# A nanobody against the nuclease YqgF, edit by edit

A tryptophan at the end of a helix is the landmark of this site on YqgF, a pre-16S rRNA-processing nuclease from Gammaproteobacteria. Beside it lie a glutamate, several strands and the target's N-terminal loop.

Target sequence: MSKKAEVVICFDYGTKKIGACIGETYTGACSPLKVIKNDSTLVEGIKNLVEEWNPNFILVGIPSKPSTEFEKGVLNFIETIKITFELKVLTANEDFTSAGIQANNKDARSATLIFEDWFNLNYG

Starting nanobody: QVQLVETGGGLVQPGGSLRLSCTASGFSVSSKPRTWYRQAPGKQRELVAVISSSGGSANYTDSVRGRFTISRDNTKNMVYLQMNSLKPEDTAVYYCNVMGGRSWGQGTQVTVSS

Predicted starting complex, target first:
Amino acid sequence: MSKKAEVVICFDYGTKKIGACIGETYTGACSPLKVIKNDSTLVEGIKNLVEEWNPNFILVGIPSKPSTEFEKGVLNFIETIKITFELKVLTANEDFTSAGIQANNKDARSATLIFEDWFNLNYG
Amino acid sequence: QVQLVETGGGLVQPGGSLRLSCTASGFSVSSKPRTWYRQAPGKQRELVAVISSSGGSANYTDSVRGRFTISRDNTKNMVYLQMNSLKPEDTAVYYCNVMGGRSWGQGTQVTVSS
Repeated sequence: MSKKAEVVICFDYGTKKIGACIGETYTGACSPLKVIKNDSTLVEGIKNLVEEWNPNFILVGIPSKPSTEFEKGVLNFIETIKITFELKVLTANEDFTSAGIQANNKDARSATLIFEDWFNLNYG
Repeated sequence: QVQLVETGGGLVQPGGSLRLSCTASGFSVSSKPRTWYRQAPGKQRELVAVISSSGGSANYTDSVRGRFTISRDNTKNMVYLQMNSLKPEDTAVYYCNVMGGRSWGQGTQVTVSS
């Protein structure tokens, strides 16, 4: 039985900016979308992406040993998505892989690296 | 079940243009993002363009950005790919799909050569 193919928005969380991409789990193809601001407009930014792209679930990259402040932020971000949009959220380890090397440049391409690494580990 | 039919391919010279069309049957396709992929012989199928469910947002692989335009008409259940400034490296079979779709059409051949 083949693995279920699903549409995924992947986020590269940052304290000021969050990169986003759209991907799918059948071929592992993904495309950068945009960067949204991590400020008072955050929920609207997420809402616009979710309504526009209609994902089956969300993927969020997390380093395995984040600072305490970063960890609180990303967990709050994940909780916001779960509660506000009623979407499943999975996490991807982004330690010093391709995405970790790109971490200081939070853009939509960084989110594609997170998705690609996660896809290769879980569907490869 | 979604059925997909791609049309509009052909032989063109470098710098030429083609417009691909994709018909789809199945109600679920109008609520989902739509995609164009391409596959050259011996290579993996690659995502070329994606358009949001409403058609309000689109993105492209870097090699075609600025040259290709994806669009959709949800009232006709159609998705299109306008390909301008074609290059030999664009030669491939082009497939449309709904994002995450597991069924594929026959595709349409695009050949760019002098």

All structures and binding changes described here were computed, and none was observed experimentally. Residues are numbered sequentially along each chain, without an antibody numbering scheme. Each trial edited the nanobody and was compared with the parent, the best design up to that point.

## CDR1 and CDR2 at the helix end

The first trial, P33L, replaced a CDR1 proline that rested against the target's Trp53. Predicted affinity fell sharply. The variant could not be placed on the target with confidence, perhaps because leucine needed more room than the compact proline ring.

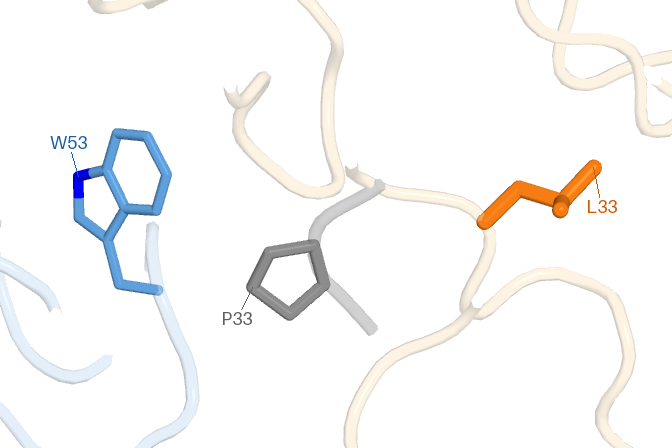
P33L beside target Trp53, laid onto the parent's pose, with the old side chain gray, the new one orange and target residues blue. Only one of the repeated predictions is pictured each time, with dashes for its possible hydrogen bonds; the text counts only contacts that most of the models share.

S31N+P33R+S53L changed the same proline and two serines whose backbones hydrogen-bonded to the target, Ser31 to Asn54 and Ser53 to Glu52. The variant scored far below the parent. No reliable pose emerged, and although a bulky arginine might have crowded the tryptophan, no edit could be singled out.

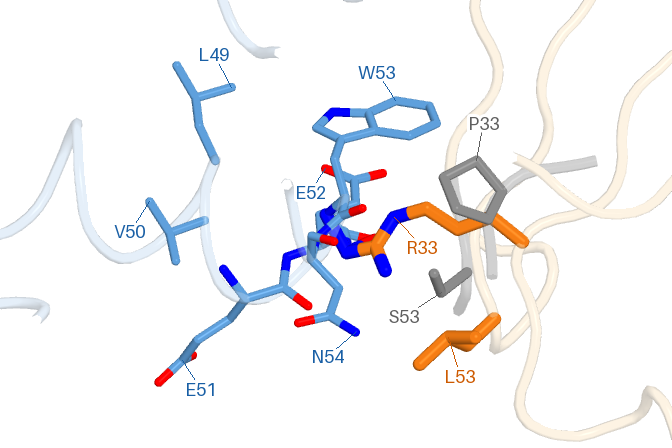
P33R and S53L near target Glu51, Glu52, Trp53 and Asn54.

S31L+S52P altered binder Ser31 again, along with CDR2's Ser52, which hydrogen-bonded to the target's Glu52 and lay against both it and Trp53. This was a much poorer predicted binder. Its placement was uncertain; proline lacks serine's hydroxyl and restricts the backbone, either of which may have mattered.

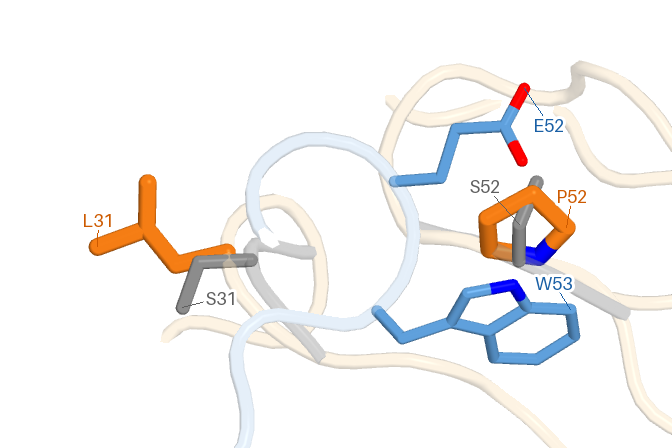
S52P and S31L with target Glu52 and Trp53.

S52N+S53N+R102S combined edits to the CDR2 serines at Glu52 with one to CDR3's Arg102, which hydrogen-bonded to the target's Ser2 and leaned on Ala5 and Tyr26. It ranked far worse. With both ends of the interface altered and no trustworthy pose, the cause remained open.

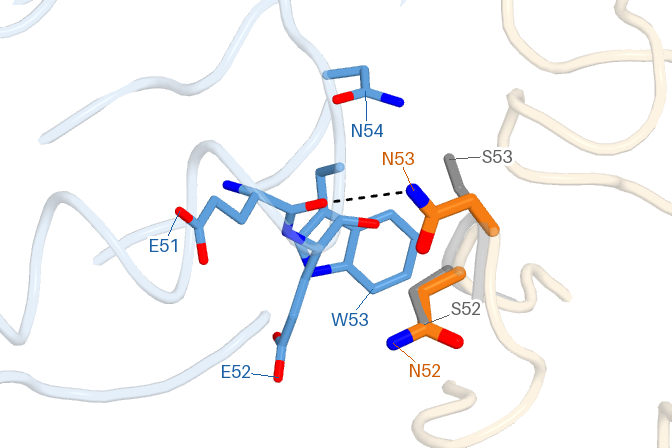
S52N and S53N near target Glu51, Glu52, Trp53 and Asn54.

## CDR3 and the N-terminal loop

G100A added a methyl group to a CDR3 glycine that only grazed the target's Ala5, Val7 and Glu24. Predicted affinity rose, and the variant became the parent. Ala100 packed against Ala5 and Glu6, suggesting that it filled a small gap. Alanine may also have steadied the loop, since it is less flexible than glycine.

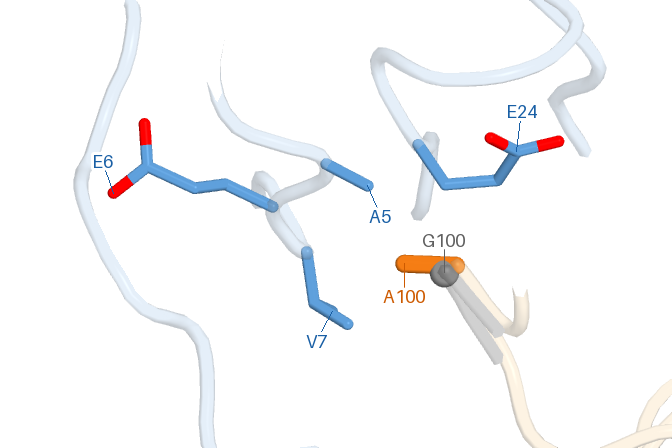
G100A among target Ala5, Glu6, Val7 and Glu24.

G101N+R102E changed the next two residues: Gly101, which brushed the target's Tyr26, and Arg102, which lay on Ala5 and Tyr26. The pair was computed to be favorable and was carried forward. Asn101 still made little contact, while Glu102 kept the packing and hydrogen-bonded to the Ala5 backbone and, through its own backbone, to Tyr26. Binder Asn59 also gained a hydrogen bond to target Ser31. These bonds may explain the gain, but neither edit was tested alone.

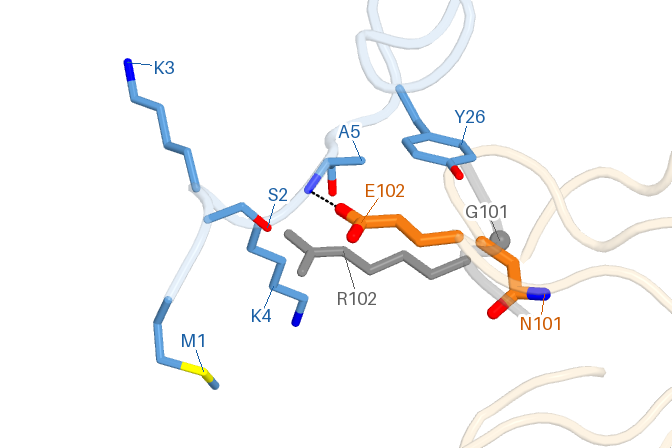
R102E and G101N near target Lys3, Lys4, Ala5 and Tyr26.

## The loops around Trp53 and their neighbors

S52P+S53D replaced the adjacent CDR2 serines that hydrogen-bonded to the target's Glu52. Predicted affinity dropped steeply. Pro52 kept its packing on Glu52 and Trp53, but both hydrogen bonds vanished, and Asp53 made no lasting contact. Binder Ser57 left Trp53 and Asn59 lost its bonds to the target's strand, although binder Ser31 gained one to Asn54. A stiffened backbone, or repulsion between aspartate and glutamate, could have shifted the loop.

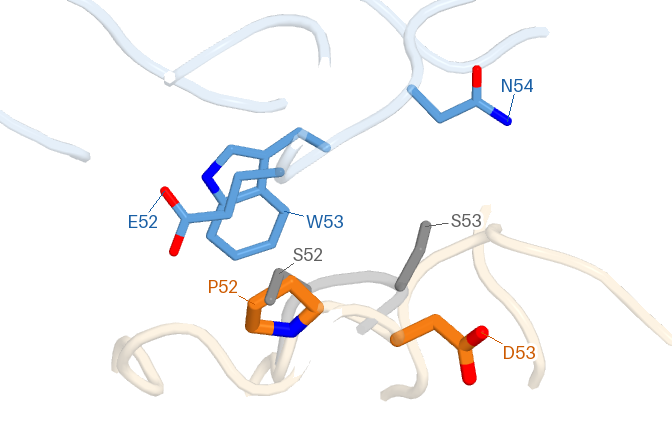
S52P and S53D facing target Glu52, Trp53 and Asn54.

S31T+P33F+N59R altered the CDR1 contacts with Asn54 and Trp53, plus binder Asn59, which hydrogen-bonded to target Ser31 and the Pro32 backbone. The variant ranked far below the parent. No dependable pose was found. Crowding by phenylalanine and loss of the short asparagine's bonds were both plausible causes.

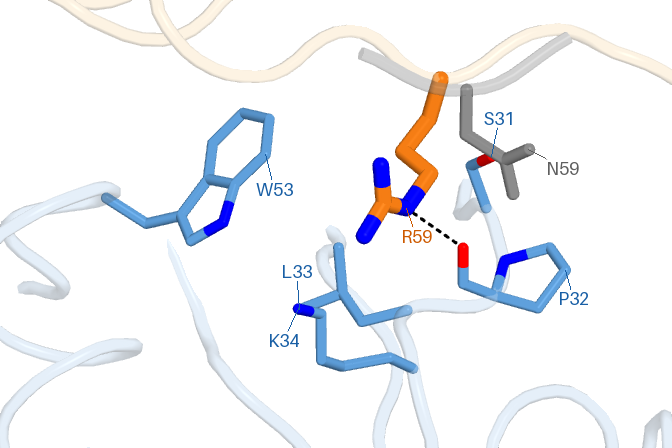
N59R near target Ser31, Pro32, Leu33, Lys34 and Trp53.

P33E+S57T changed two binder residues touching Trp53, of which Ser57 also bonded through its backbone to target Glu52. The combination was computed to be strongly unfavorable. The binding geometry was unresolved, but glutamate, like the earlier replacements for Pro33, was larger and may not have fitted.

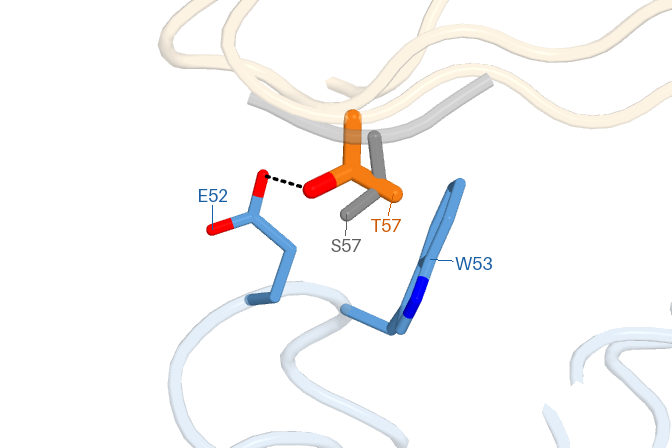
S57T beside target Glu52 and Trp53.

S28T+P33G+E102R edited Ser28, which had no stable target contact, Pro33 on the tryptophan, and Glu102 on Ala5 and Tyr26. It scored about level with the parent, which was retained. Thr28 stayed clear of the target, and Arg102 kept the packing while bonding to the Lys3 backbone instead of Ala5. Gly33 hardly reached Trp53, but binder Met99 now did, and binder Tyr37 and Ser53 gained hydrogen bonds. Shrinking position 33 seemed more tolerable than enlarging it, though the other changes may have masked a cost.

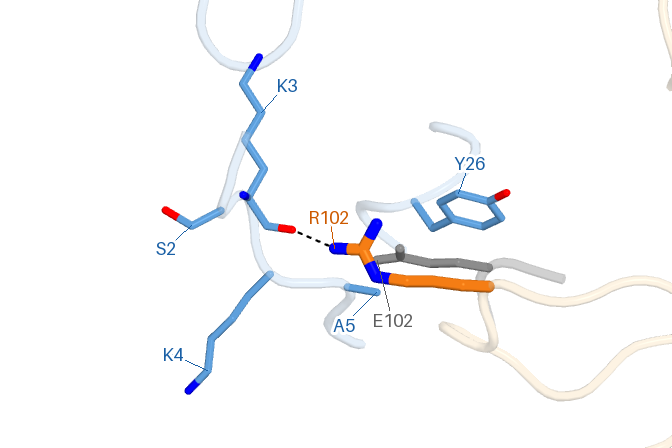
E102R near target Ser2, Lys3, Lys4, Ala5 and Tyr26.

S30T+S31R+S53V replaced three binder serines: Ser30, without a steady contact, and Ser31 and Ser53, with their backbone bonds to Asn54 and Glu52. The result was a better predicted binder and became the parent. Both backbone bonds survived, Thr30 remained off the target, and Val53 added packing against Glu52 and Trp53. That nonpolar contact was the likeliest source of the gain, although valine was never tested alone.

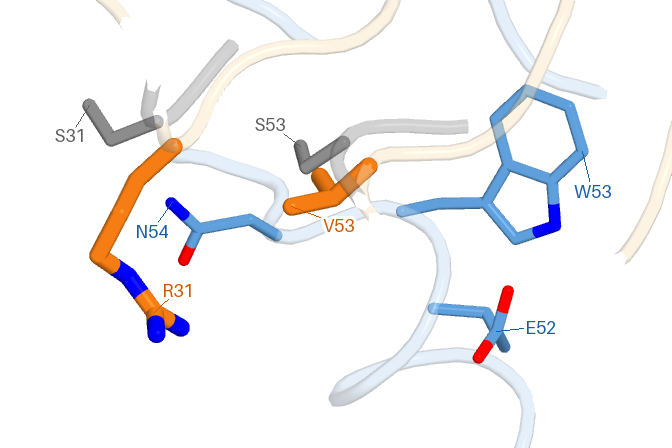
S53V and S31R with target Glu52, Trp53 and Asn54.

## CDR2 against Glu52 and Trp53

S52H put a ring in place of the binder serine, which in this parent packed against Glu52 and Trp53 without its earlier hydrogen bond. Predicted affinity fell a long way. The variant had no convincing pose, and as a lone edit it suggested that position 52 had little room to spare.

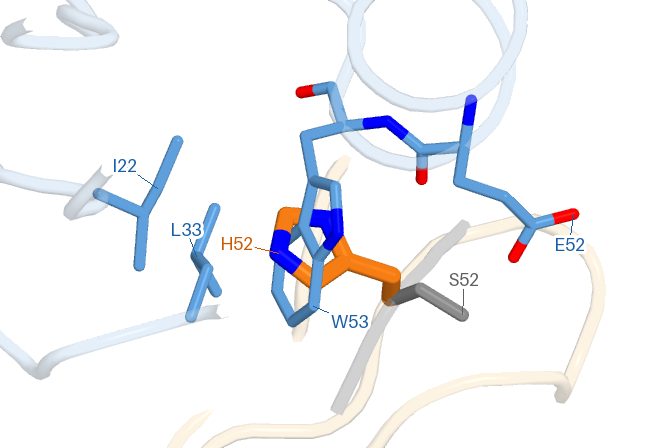
S52H laid onto the parent's pose, with target Ile22, Leu33, Glu52 and Trp53.

I51Y+V53K+N59V changed Ile51, which skimmed the target's Trp53, Val53 on the helix end, and Asn59 at the strand. It ranked much worse. Its position on the target was undetermined. Valine could not supply Asn59's side-chain hydrogen bonds, but the other edits might equally have been responsible.

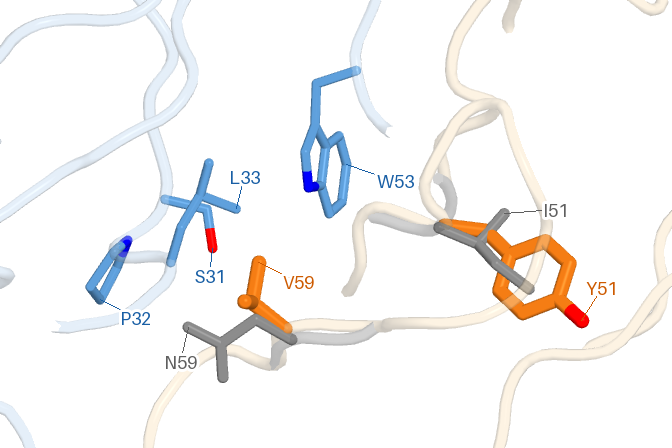
N59V and I51Y laid onto the parent's pose, with target Ser31, Pro32, Leu33 and Trp53.

S52Y+G56H enlarged both binder Ser52, against Glu52 and Trp53, and Gly56, which only just reached Glu52. The variant scored well below the parent, by a large margin. It could not be placed reliably, consistent with two rings overfilling a close-fitting loop.

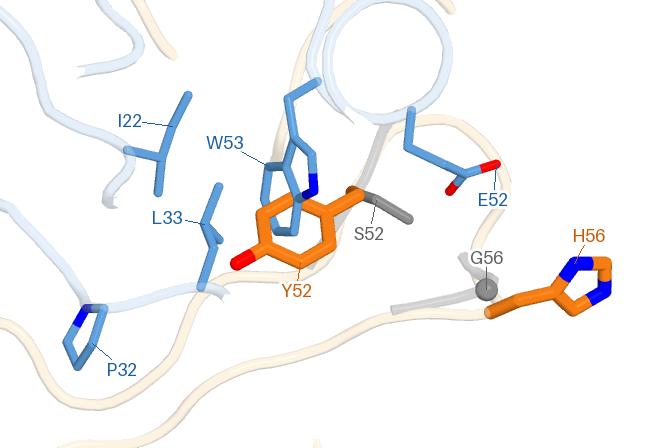
S52Y and G56H laid onto the parent's pose, with target Ile22, Pro32, Leu33, Glu52 and Trp53.

## The Tyr26 side and the helix end

R31K+E102R exchanged Arg31, backbone-bonded to the target's Asn54, and Glu102, which packed on Ala5 and Tyr26 and bonded to the Ala5 backbone. Predicted affinity was essentially unchanged, so the parent stayed. Lys31 preserved the Asn54 bond, while Arg102 kept the packing and bonded to the Lys3 backbone and to Tyr26. Either charge therefore seemed acceptable at position 102.

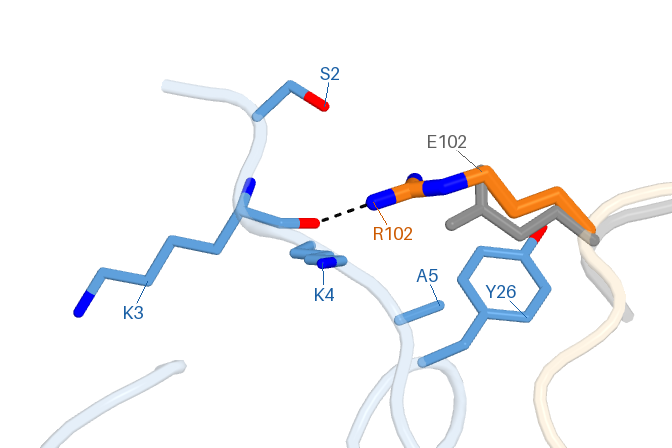
E102R alongside target Ser2, Lys3, Lys4, Ala5 and Tyr26.

S52M+E102L introduced nonpolar side chains at binder Ser52, beside Trp53, and at Glu102, beside Ala5 and Tyr26. This was a far poorer predicted binder. No credible pose resulted. Methionine's length fitted the pattern of crowding at position 52, leaving leucine's own effect unknown.

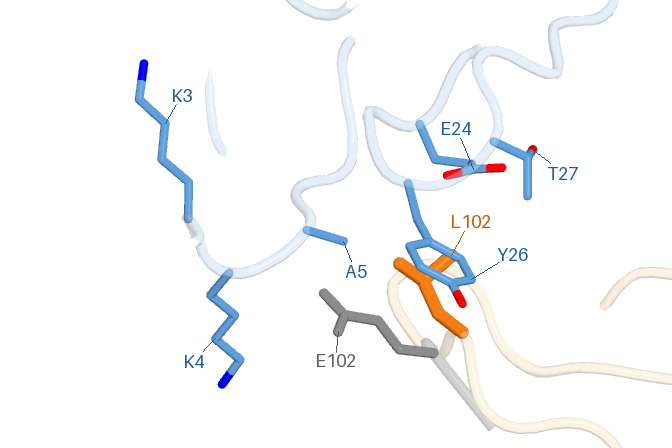
E102L laid onto the parent's pose, with target Lys3, Lys4, Ala5, Glu24, Tyr26 and Thr27.

E102F changed only the glutamate that bonded to the target's Ala5 backbone and rested on Ala5 and Tyr26. It ranked worse. Phe102 packed against Lys4, Ala5 and Tyr26 and made a backbone bond to Tyr26, but the bond to Ala5 was gone. Extra packing apparently did not replace the link to the N-terminal backbone that glutamate or arginine could provide.

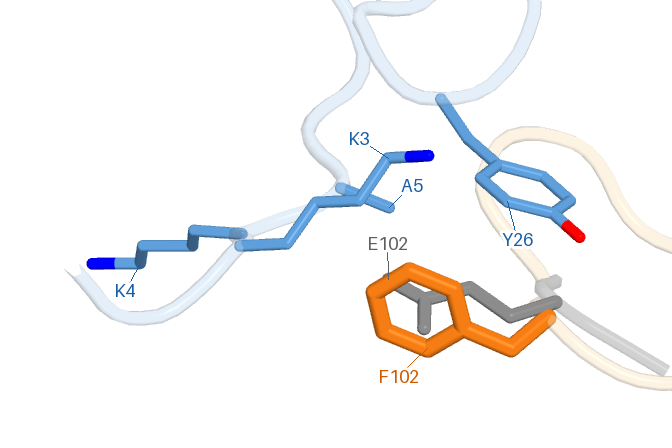
E102F against target Lys3, Lys4, Ala5 and Tyr26.

V50N+V53H+S54N replaced Val50, which packed on the target's Ile22 and Trp53, Val53 at Glu52 and Trp53, and binder Ser54, which lacked a steady contact. The set was computed to be highly unfavorable. Asn50 bonded to target Ser31 but left Ile22. His53 bonded to the Glu51 backbone but lost Trp53 and the backbone bond to Glu52, and the new Asn54 scarcely met Glu52. Binder Asn59 lost its hydrogen bonds, and Met99 slipped off Gly23. The new polar contacts probably failed to repay these losses.

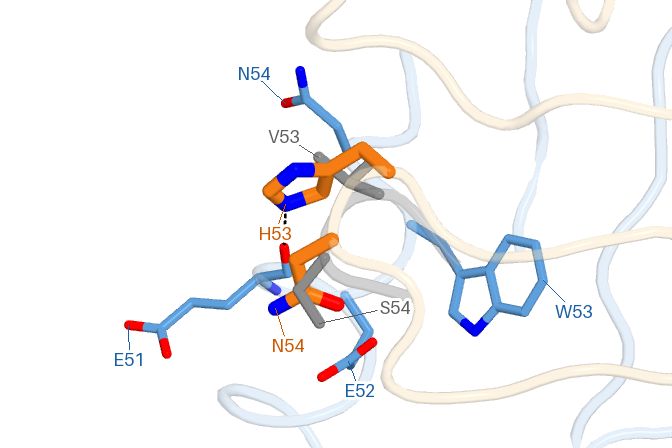
V53H and S54N near target Glu51, Glu52, Trp53 and Asn54.

## What the site favors

The best design carried S30T+S31R+S53V+G100A+G101N+R102E. It was a far better predicted binder than the starting nanobody, with a confidently modelled interface.

Final nanobody: QVQLVETGGGLVQPGGSLRLSCTASGFSVTRKPRTWYRQAPGKQRELVAVISVSGGSANYTDSVRGRFTISRDNTKNMVYLQMNSLKPEDTAVYYCNVMANESWGQGTQVTVSS

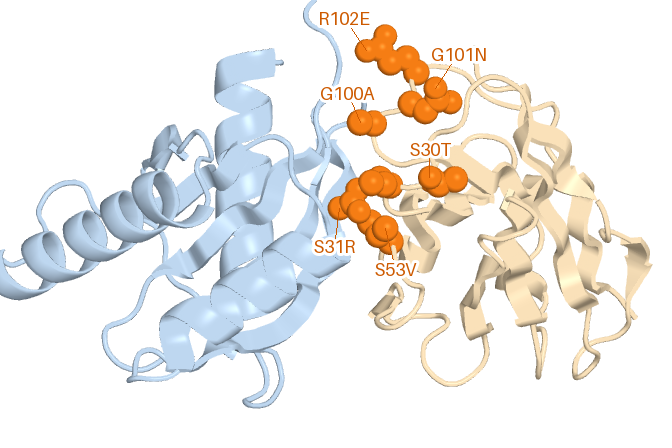
The whole final complex, with the target pale blue, the binder pale orange and side chains that differ from the start as orange spheres.

The predictions favor compact side chains around the target's Trp53: binder Pro33, Val50, Ser52, Val53 and Ser57. Larger residues at 33 and 52 are the clearest things to avoid, as is proline at 52. Binder positions 31 and 53 should keep their backbone bonds to Asn54 and Glu52, with arginine or lysine both acceptable at 31.

Along the strands, the modelled interface uses a short polar Asn59 against target Ser31 and Pro32, though Asn59 was only edited in combination. Binder Met99 covers Val7 and Ile22 through Glu24, while framework Tyr37 bonds to Glu24 and Leu47 rests on Ala29 and Cys30; these binder residues were never varied.

At the target's N-terminal loop, the predictions favor alanine over glycine at binder position 100. At 102 they prefer glutamate or arginine to phenylalanine, pointing to a long polar side chain that can lie on Ala5 and Tyr26 while hydrogen-bonding to the loop's backbone.